Side-chain requirements of a minibinder against a Morganella helix-turn-helix regulator

The target is a helix-turn-helix transcriptional regulator from Morganella, possibly a single domain of the full protein.

Target sequence: MTNKNIYISAQVGHRIRVIRKSLSISGKQLAQIVGISQQQISRYETGKTTIMVDTLVYISRALNVPVSELLPQHCDNLKTIS

Starting design, a 70-residue minibinder: SRAALERRLRELRRLLRDLRRLYEILKEFRAKSADSDYYRDYYDFQVENAKEAIARAKRDIVAAAARVAQ

In silico complex, binder last:
């Protein structure tokens, strides 16, 4: 497993955690809404596994955000500017 | 019965909306893959996952349409 793949998975998971906490939703509550275990939510949020597209859709619905807000795209624009 | 037909139609409409959403997401993943060498492998992987999800959704729609026709 390359450091890049681990890092990208962690970026997606970090976005989920940031948005979840901003809504005052616990990891247990998010797990209940999505229909998976709290342990699986933790694995997703720490980037230990890649979140497949259908699970991304469920999480985005649970957090009331579009899937695009969970995606790891922002760094390329900053790199271009600098 | 009418109630059963209405339930089947609602399910079919939901599945059609979900399929449209998956195509929009597929388009977004392809665009992001084209925009960045760094993220390309991640988004190419997610494109393949989206294609698989679309194939499953199409099978579900065929089955749901058959239930409406009963």
């Amino acid at each position: 497993m390359t450091n890049k793949n681990i890092y990208i998975s962690a970026q997606v998971g970090h976005r989920i955690r940031v948005i979840r906490k901003s809504l005052s939703i616990s990891g247990k509550q998010l797990a209940q809404i999505v229909g998976i275990s709290q342990q699986q939510i933790s694995r997703y949020e720490t980037g230990k596994t890649t979140i497949m597209v259908d699970t991304l859709v469920y999480i985005s619905r649970a957090l009331n955000v579009p899937v695009s807000e969970l995606l790891p795209q922002h760094c390329d624009n900053l790199k271009t500017i600098s | 019965s009418r109630a059963a037909l209405e339930r089947r139609l609602r399910e079919l409409r939901r599945l059609l909306r979900d399929l449209r959403r998956l195509y929009e997401i597929l388009k977004e993943f392809r665009a992001k893959s084209a925009d960045s060498d760094y993220y390309r492998d991640y988004y190419d992987f997610q494109v393949e996952n989206a294609k698989e999800a679309i194939a499953r959704a199409k099978r579900d729609i065929v089955a749901a349409a058959a239930r409406v026709a009963q």

The site on the target is largely helical, with loop segments from Thr50 to Met52 and from Leu71 to His74. It combines hydrophobic residues, such as Ile8, Val53 and Val57, with the charged Lys4, Asp54 and Arg61. The binder meets it with two helices and their connecting loop. All structures and binding outcomes here are computed predictions, not experimental measurements. Each variant is compared with the baseline, the best design up to that point, and a mutation is carried forward only where stated.

1. With p.Phe45Ile, interaction with the target is predicted to be disfavoured. Phe45, on the binder's second helix, rests against target Thr50 and Met52, whereas isoleucine only grazes target Asn5. Binder Tyr42 also loses contact with target Pro72. The shorter, branched side chain probably cannot cover the loop as the ring does.

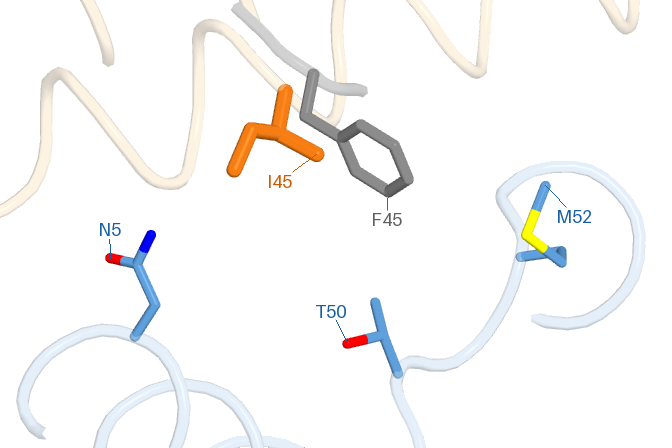
Close-up of p.Phe45Ile, with the old side chain in gray, the new one in orange and target Asn5, Thr50 and Met52 in blue. In every panel, a dashed line is a polar contact in that particular model; a bond that most other predictions lack is treated as absent in the text.

2. The binder with p.Tyr38Glu is a far weaker predicted hit than the baseline. Tyr38, early in the second helix, lies against target Lys4 and Ile8 and makes a backbone hydrogen bond to Lys4. Glutamate keeps only the Lys4 packing, forming no salt bridge, and binder Glu28 parts from target Ser68. Aromatic surface appears more useful here than a complementary charge.

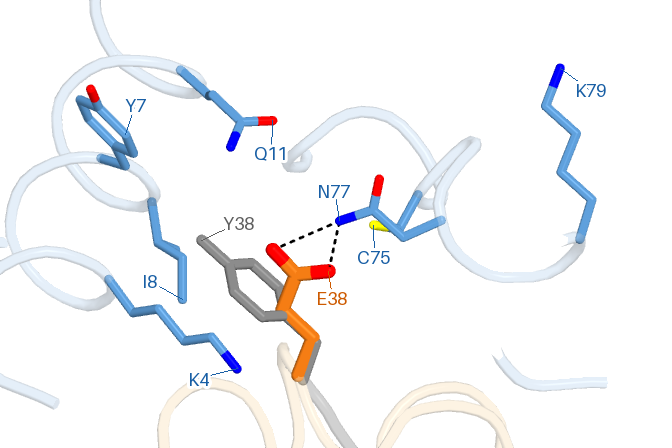
The p.Tyr38Glu mutation, with target residues including Lys4, Tyr7, Ile8 and Gln11.

3. Our calculations indicate that p.Asp18Gln strongly disfavours complex formation. Asp18, on the binder's first helix, forms a salt bridge with target Arg61, but the glutamine variant cannot be placed reliably on the target. Loss of the negative charge is a plausible cause, although the side chain also lengthens.

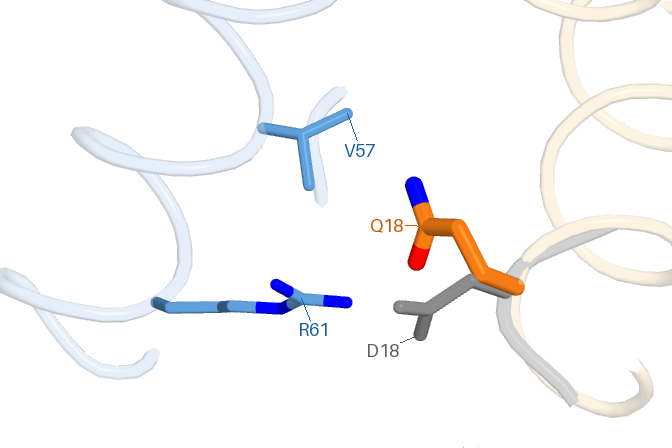
The p.Asp18Gln variant laid onto the baseline pose, beside target Val57 and Arg61.

4. The p.Ala50Thr variant is expected to bind far less avidly than the baseline. Ala50, on the second helix, lightly touches target Val53, and with threonine no dependable binding arrangement emerges. There may be too little room for a branched, partly polar side chain.

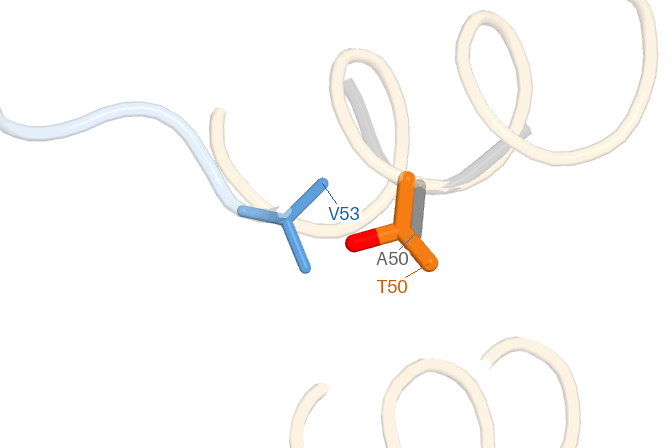
The p.Ala50Thr variant superimposed on the baseline pose, beside target Val53.

5. In the p.Phe29Tyr variant, the modelled interaction is greatly weakened. Phe29, on the first helix, sits against target Val53 and Leu71, while tyrosine leaves the binder's placement uncertain. The only addition is a hydroxyl, which may crowd this hydrophobic patch or be buried without a hydrogen-bonding partner.

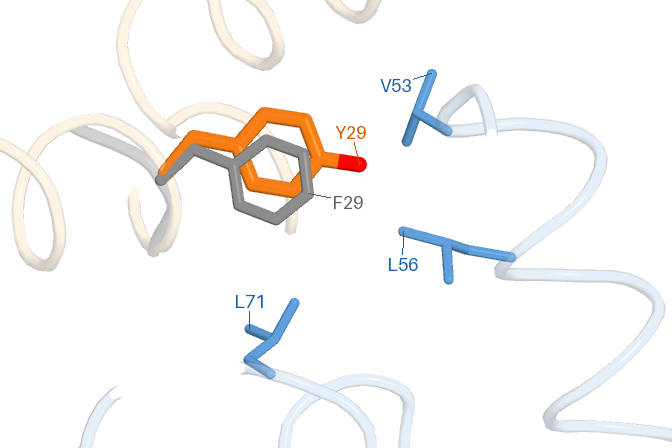
The p.Phe29Tyr variant laid onto the baseline pose, with target Val53, Leu56 and Leu71.

6. With p.Asp37Asn, interaction with the target is predicted to be essentially unaffected. Either residue, at the start of the second helix, merely brushes target Lys4, so the charge seems dispensable. A new contact between binder Arg21 and target Val57 brings no evident benefit.

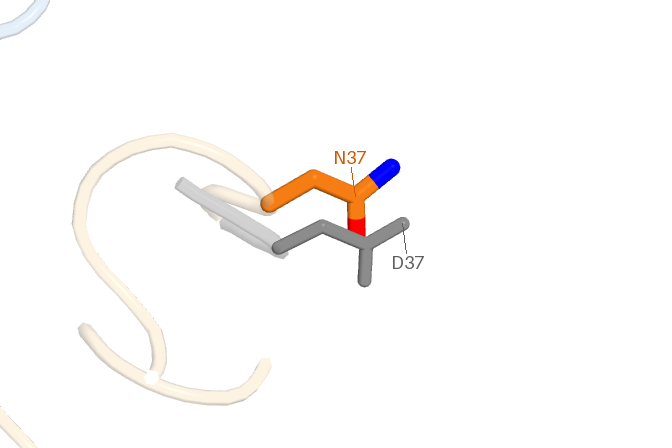
The p.Asp37Asn mutation, with no target residue near enough to be drawn.

7. The binder with p.Arg21Glu is a stronger predicted hit than the baseline. Arg21, on the first helix, holds a positive charge close to target Arg61, and glutamate turns this pairing into a salt bridge. Relief of repulsion, the new attraction or both could account for the gain. The mutation is carried into the baseline.

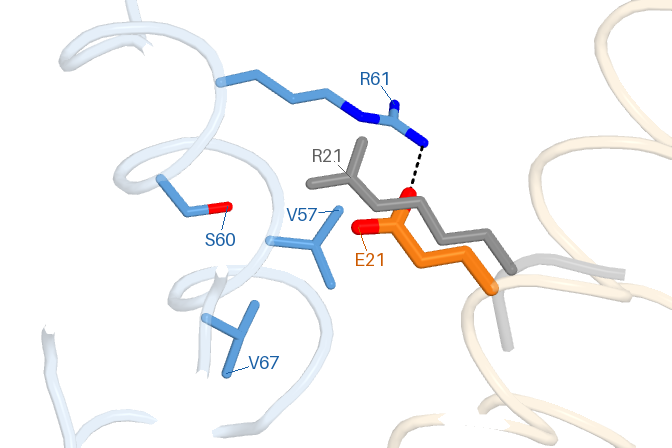
The p.Arg21Glu mutation, with target Val57, Ser60, Arg61 and Val67.

8. Our calculations indicate that p.Glu28Phe is roughly neutral toward complex formation. Both side chains reach from the first helix to target Ser68 and Leu71. Binder Tyr43 gains a hydrogen bond to the backbone of target Pro72, while binder Lys32 loses contact with Leu71. The position seems to tolerate quite different chemistry.

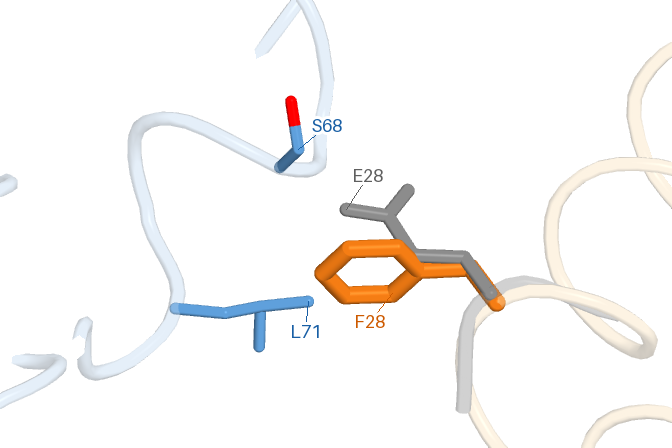
The p.Glu28Phe mutation beside target Ser68 and Leu71.

9. The p.Arg56Lys variant is expected to bind about as well as the baseline. Arg56, on the second helix, forms a salt bridge with target Asp54, whereas lysine keeps the charge but makes no persistent contact. This particular bridge apparently contributes little.

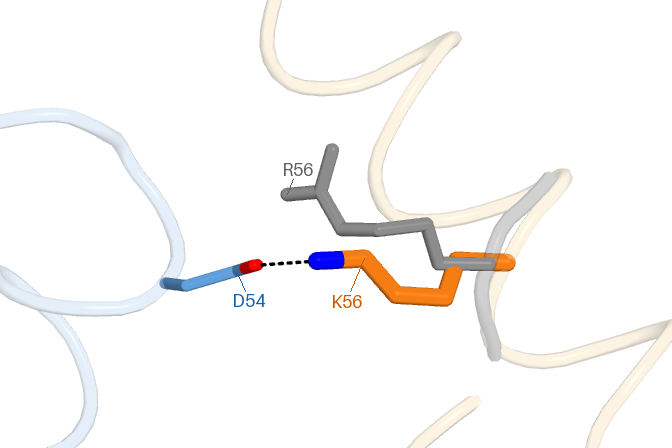
The p.Arg56Lys mutation beside target Asp54.

10. In the p.Tyr42Ile variant, the computed interaction is much weakened. Like the tyrosine it replaces on the second helix, isoleucine contacts target Ile8, but the binder shifts. Binder Glu21, Ile25 and Glu28 lose their respective contacts with target Arg61, Val67 and Ser68. Binder Leu15 meets target Tyr58, and binder Arg14 comes against the like-charged Arg61. The ring may help seat the binder, although the local contact does not explain the loss.

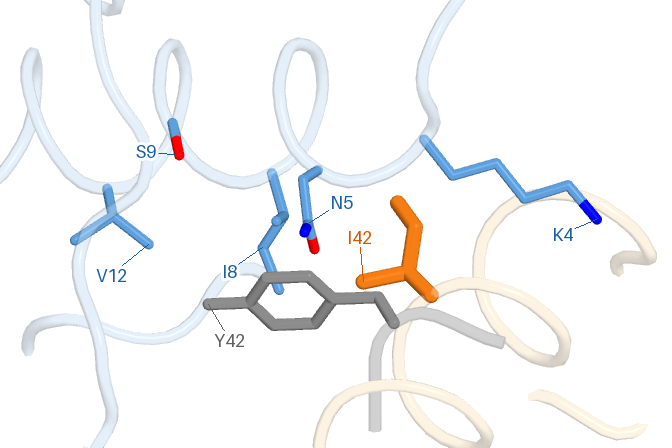
The p.Tyr42Ile mutation, with target Lys4, Asn5, Ile8, Ser9 and Val12.

11. With p.Asp37Glu, the predicted interaction is little changed. The longer acid still only skims target Lys4. Together with the asparagine result, this suggests that binder position 37 is peripheral.

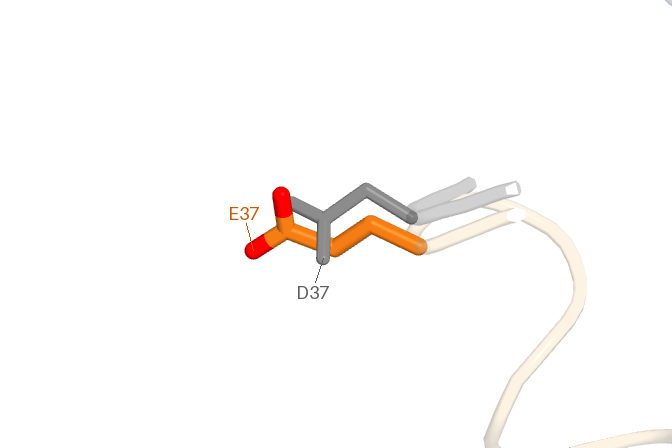
The p.Asp37Glu mutation, with no target residue within drawing range.

12. The binder with p.Asp18Asn is a far weaker predicted hit than the baseline. The acid that pairs with target Arg61 is gone, and no reliable complex is obtained. Asparagine is nearly the size of aspartate yet fares poorly, as glutamine does, which points to charge as the property needed.

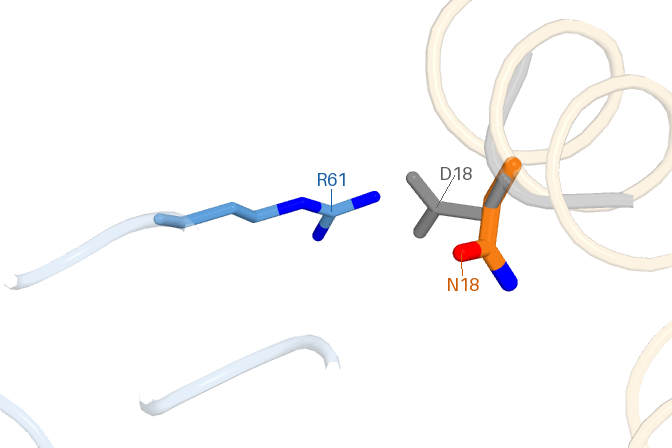
The p.Asp18Asn variant superimposed on the baseline pose, beside target Arg61.

13. Our calculations indicate that p.Gln46Met favours complex formation. Gln46, on the second helix, hydrogen-bonds to the backbone of target Ile51. Methionine trades that bond for light contact with target Thr50, Ile51, Met52, Val53 and Leu56, while binder Asn49 now lies against Val53 and hydrogen-bonds to its backbone. A flexible, nonpolar side chain may let the helix settle better on this mostly hydrophobic surface. The mutation joins p.Arg21Glu in the baseline.

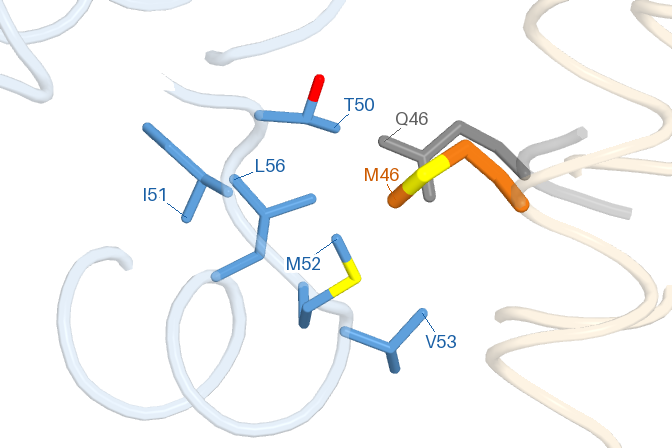
The p.Gln46Met mutation, with target Thr50, Ile51, Met52, Val53 and Leu56.

14. The p.Tyr39Gln variant is expected to bind much less avidly than the baseline. Tyr39, on the second helix, contacts target Ile8 and Pro72 and hydrogen-bonds to target Gln11. Glutamine keeps Ile8 and reaches target His74, but loses Pro72 and the hydrogen bond. Binder Tyr38 also gives up Ile8 and its backbone bond to target Lys4, losses that a new contact between binder Tyr42 and target Asn5 apparently cannot offset.

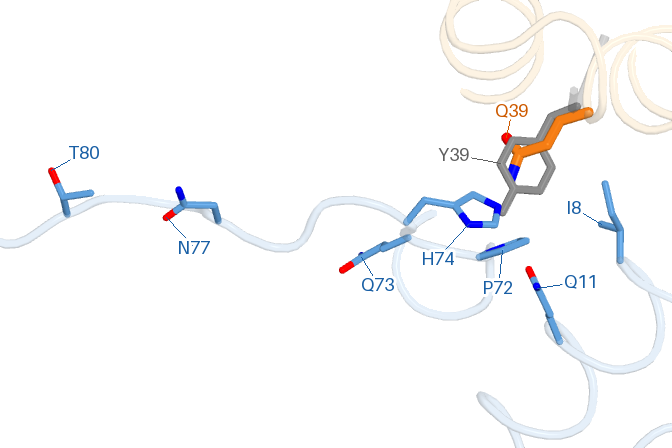
The p.Tyr39Gln mutation, with target residues including Ile8, Gln11, Pro72 and His74.

15. In the p.Tyr39Asn variant, the modelled interaction is weakened. Asparagine retains only target Ile8, and binder Tyr38 suffers the same losses as with glutamine. Both amides thus suggest that Tyr39 supports its neighbour as well as spanning target helix and loop. The contacts do not explain why asparagine costs less.

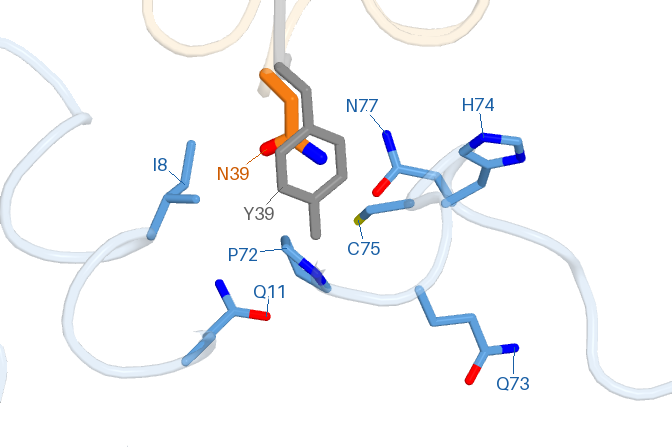
The p.Tyr39Asn mutation, with target residues including Ile8, Gln11 and Pro72.

16. With p.Glu21Leu, interaction with the target is predicted to be largely unaffected. Leucine exchanges the salt bridge to target Arg61 for packing against target Val57. The earlier gain at this position may therefore owe much to removing arginine, or the hydrophobic contact may compensate for the bridge. The baseline keeps Glu21.

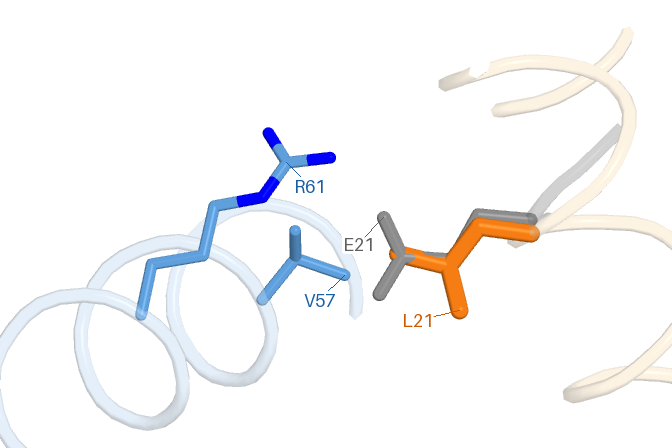
The p.Glu21Leu mutation beside target Val57 and Arg61.

17. The binder with p.Ser36Asp is a stronger predicted hit than the baseline. Ser36, in the binder's loop, has no lasting target contact in the baseline, whereas aspartate rests against target His74. The binder shifts, bringing its Arg14 against the like-charged target Arg61 and its Leu15 against target Tyr58. Binder Glu21 loses its salt bridge, and binder Ile25 and Glu28 leave target Val67 and Ser68. The same exchanges accompany p.Tyr42Ile, so they alone cannot explain the gain, which may come from the His74 contact or an altered loop conformation. The mutation is carried forward.

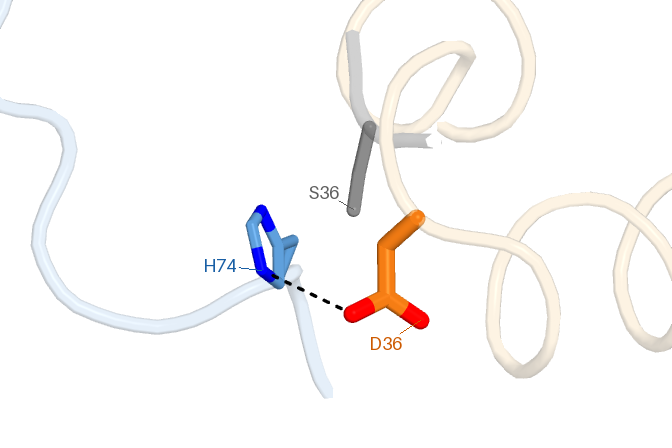
The p.Ser36Asp mutation beside target His74, with the previous binder laid onto the new pose.

18. Our calculations indicate that p.Lys32Leu is about neutral toward complex formation. Lys32, late in the first helix, grazes target Gln73, and leucine grazes both Gln73 and His74. Binder Asp41 gains packing against target Lys4. Position 32 probably lies too near the rim for added hydrophobicity to help.

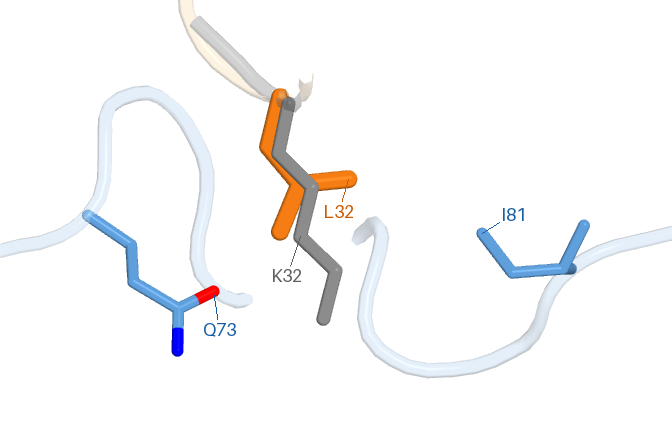
The p.Lys32Leu mutation, with target Gln73 and Ile81.

The best design overall carries p.Arg21Glu, p.Ser36Asp and p.Gln46Met. It is predicted to bind far better than the starting design, and its interface is modelled with confidence.

Final sequence: SRAALERRLRELRRLLRDLRELYEILKEFRAKSADDDYYRDYYDFMVENAKEAIARAKRDIVAAAARVAQ

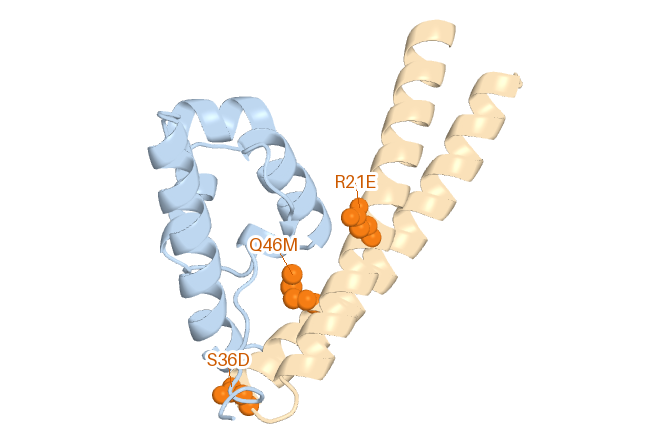
The whole final complex, with the target in pale blue, the binder in pale orange and the side chains that differ from the start as orange spheres.

Against this target, the predictions favour an interface carried by aromatic side chains. In the final model, binder Phe29 covers target Leu71 and Gln73, and binder Phe45 covers target Thr50 and Met52. Binder Tyr38, Tyr39 and Tyr42 gather around target Ile8, with Tyr39 also hydrogen-bonding to target Gln11. Near target Val53, the favoured binder residues are a small Ala50 and a nonpolar Met46, alongside the backbone hydrogen bond made by Asn49. The predictions also favour aspartate at binder position 18, paired with target Arg61, glutamate or leucine at position 21, and aspartate at position 36, beside target His74.

The same predictions argue against neutral amides at binder position 18, arginine at 21, a ring hydroxyl at 29, threonine at 50, and the non-aromatic replacements tried at 38, 39, 42 and 45. Binder positions 28, 32, 37 and 56 tolerate the mutations tested and appear to offer the most freedom.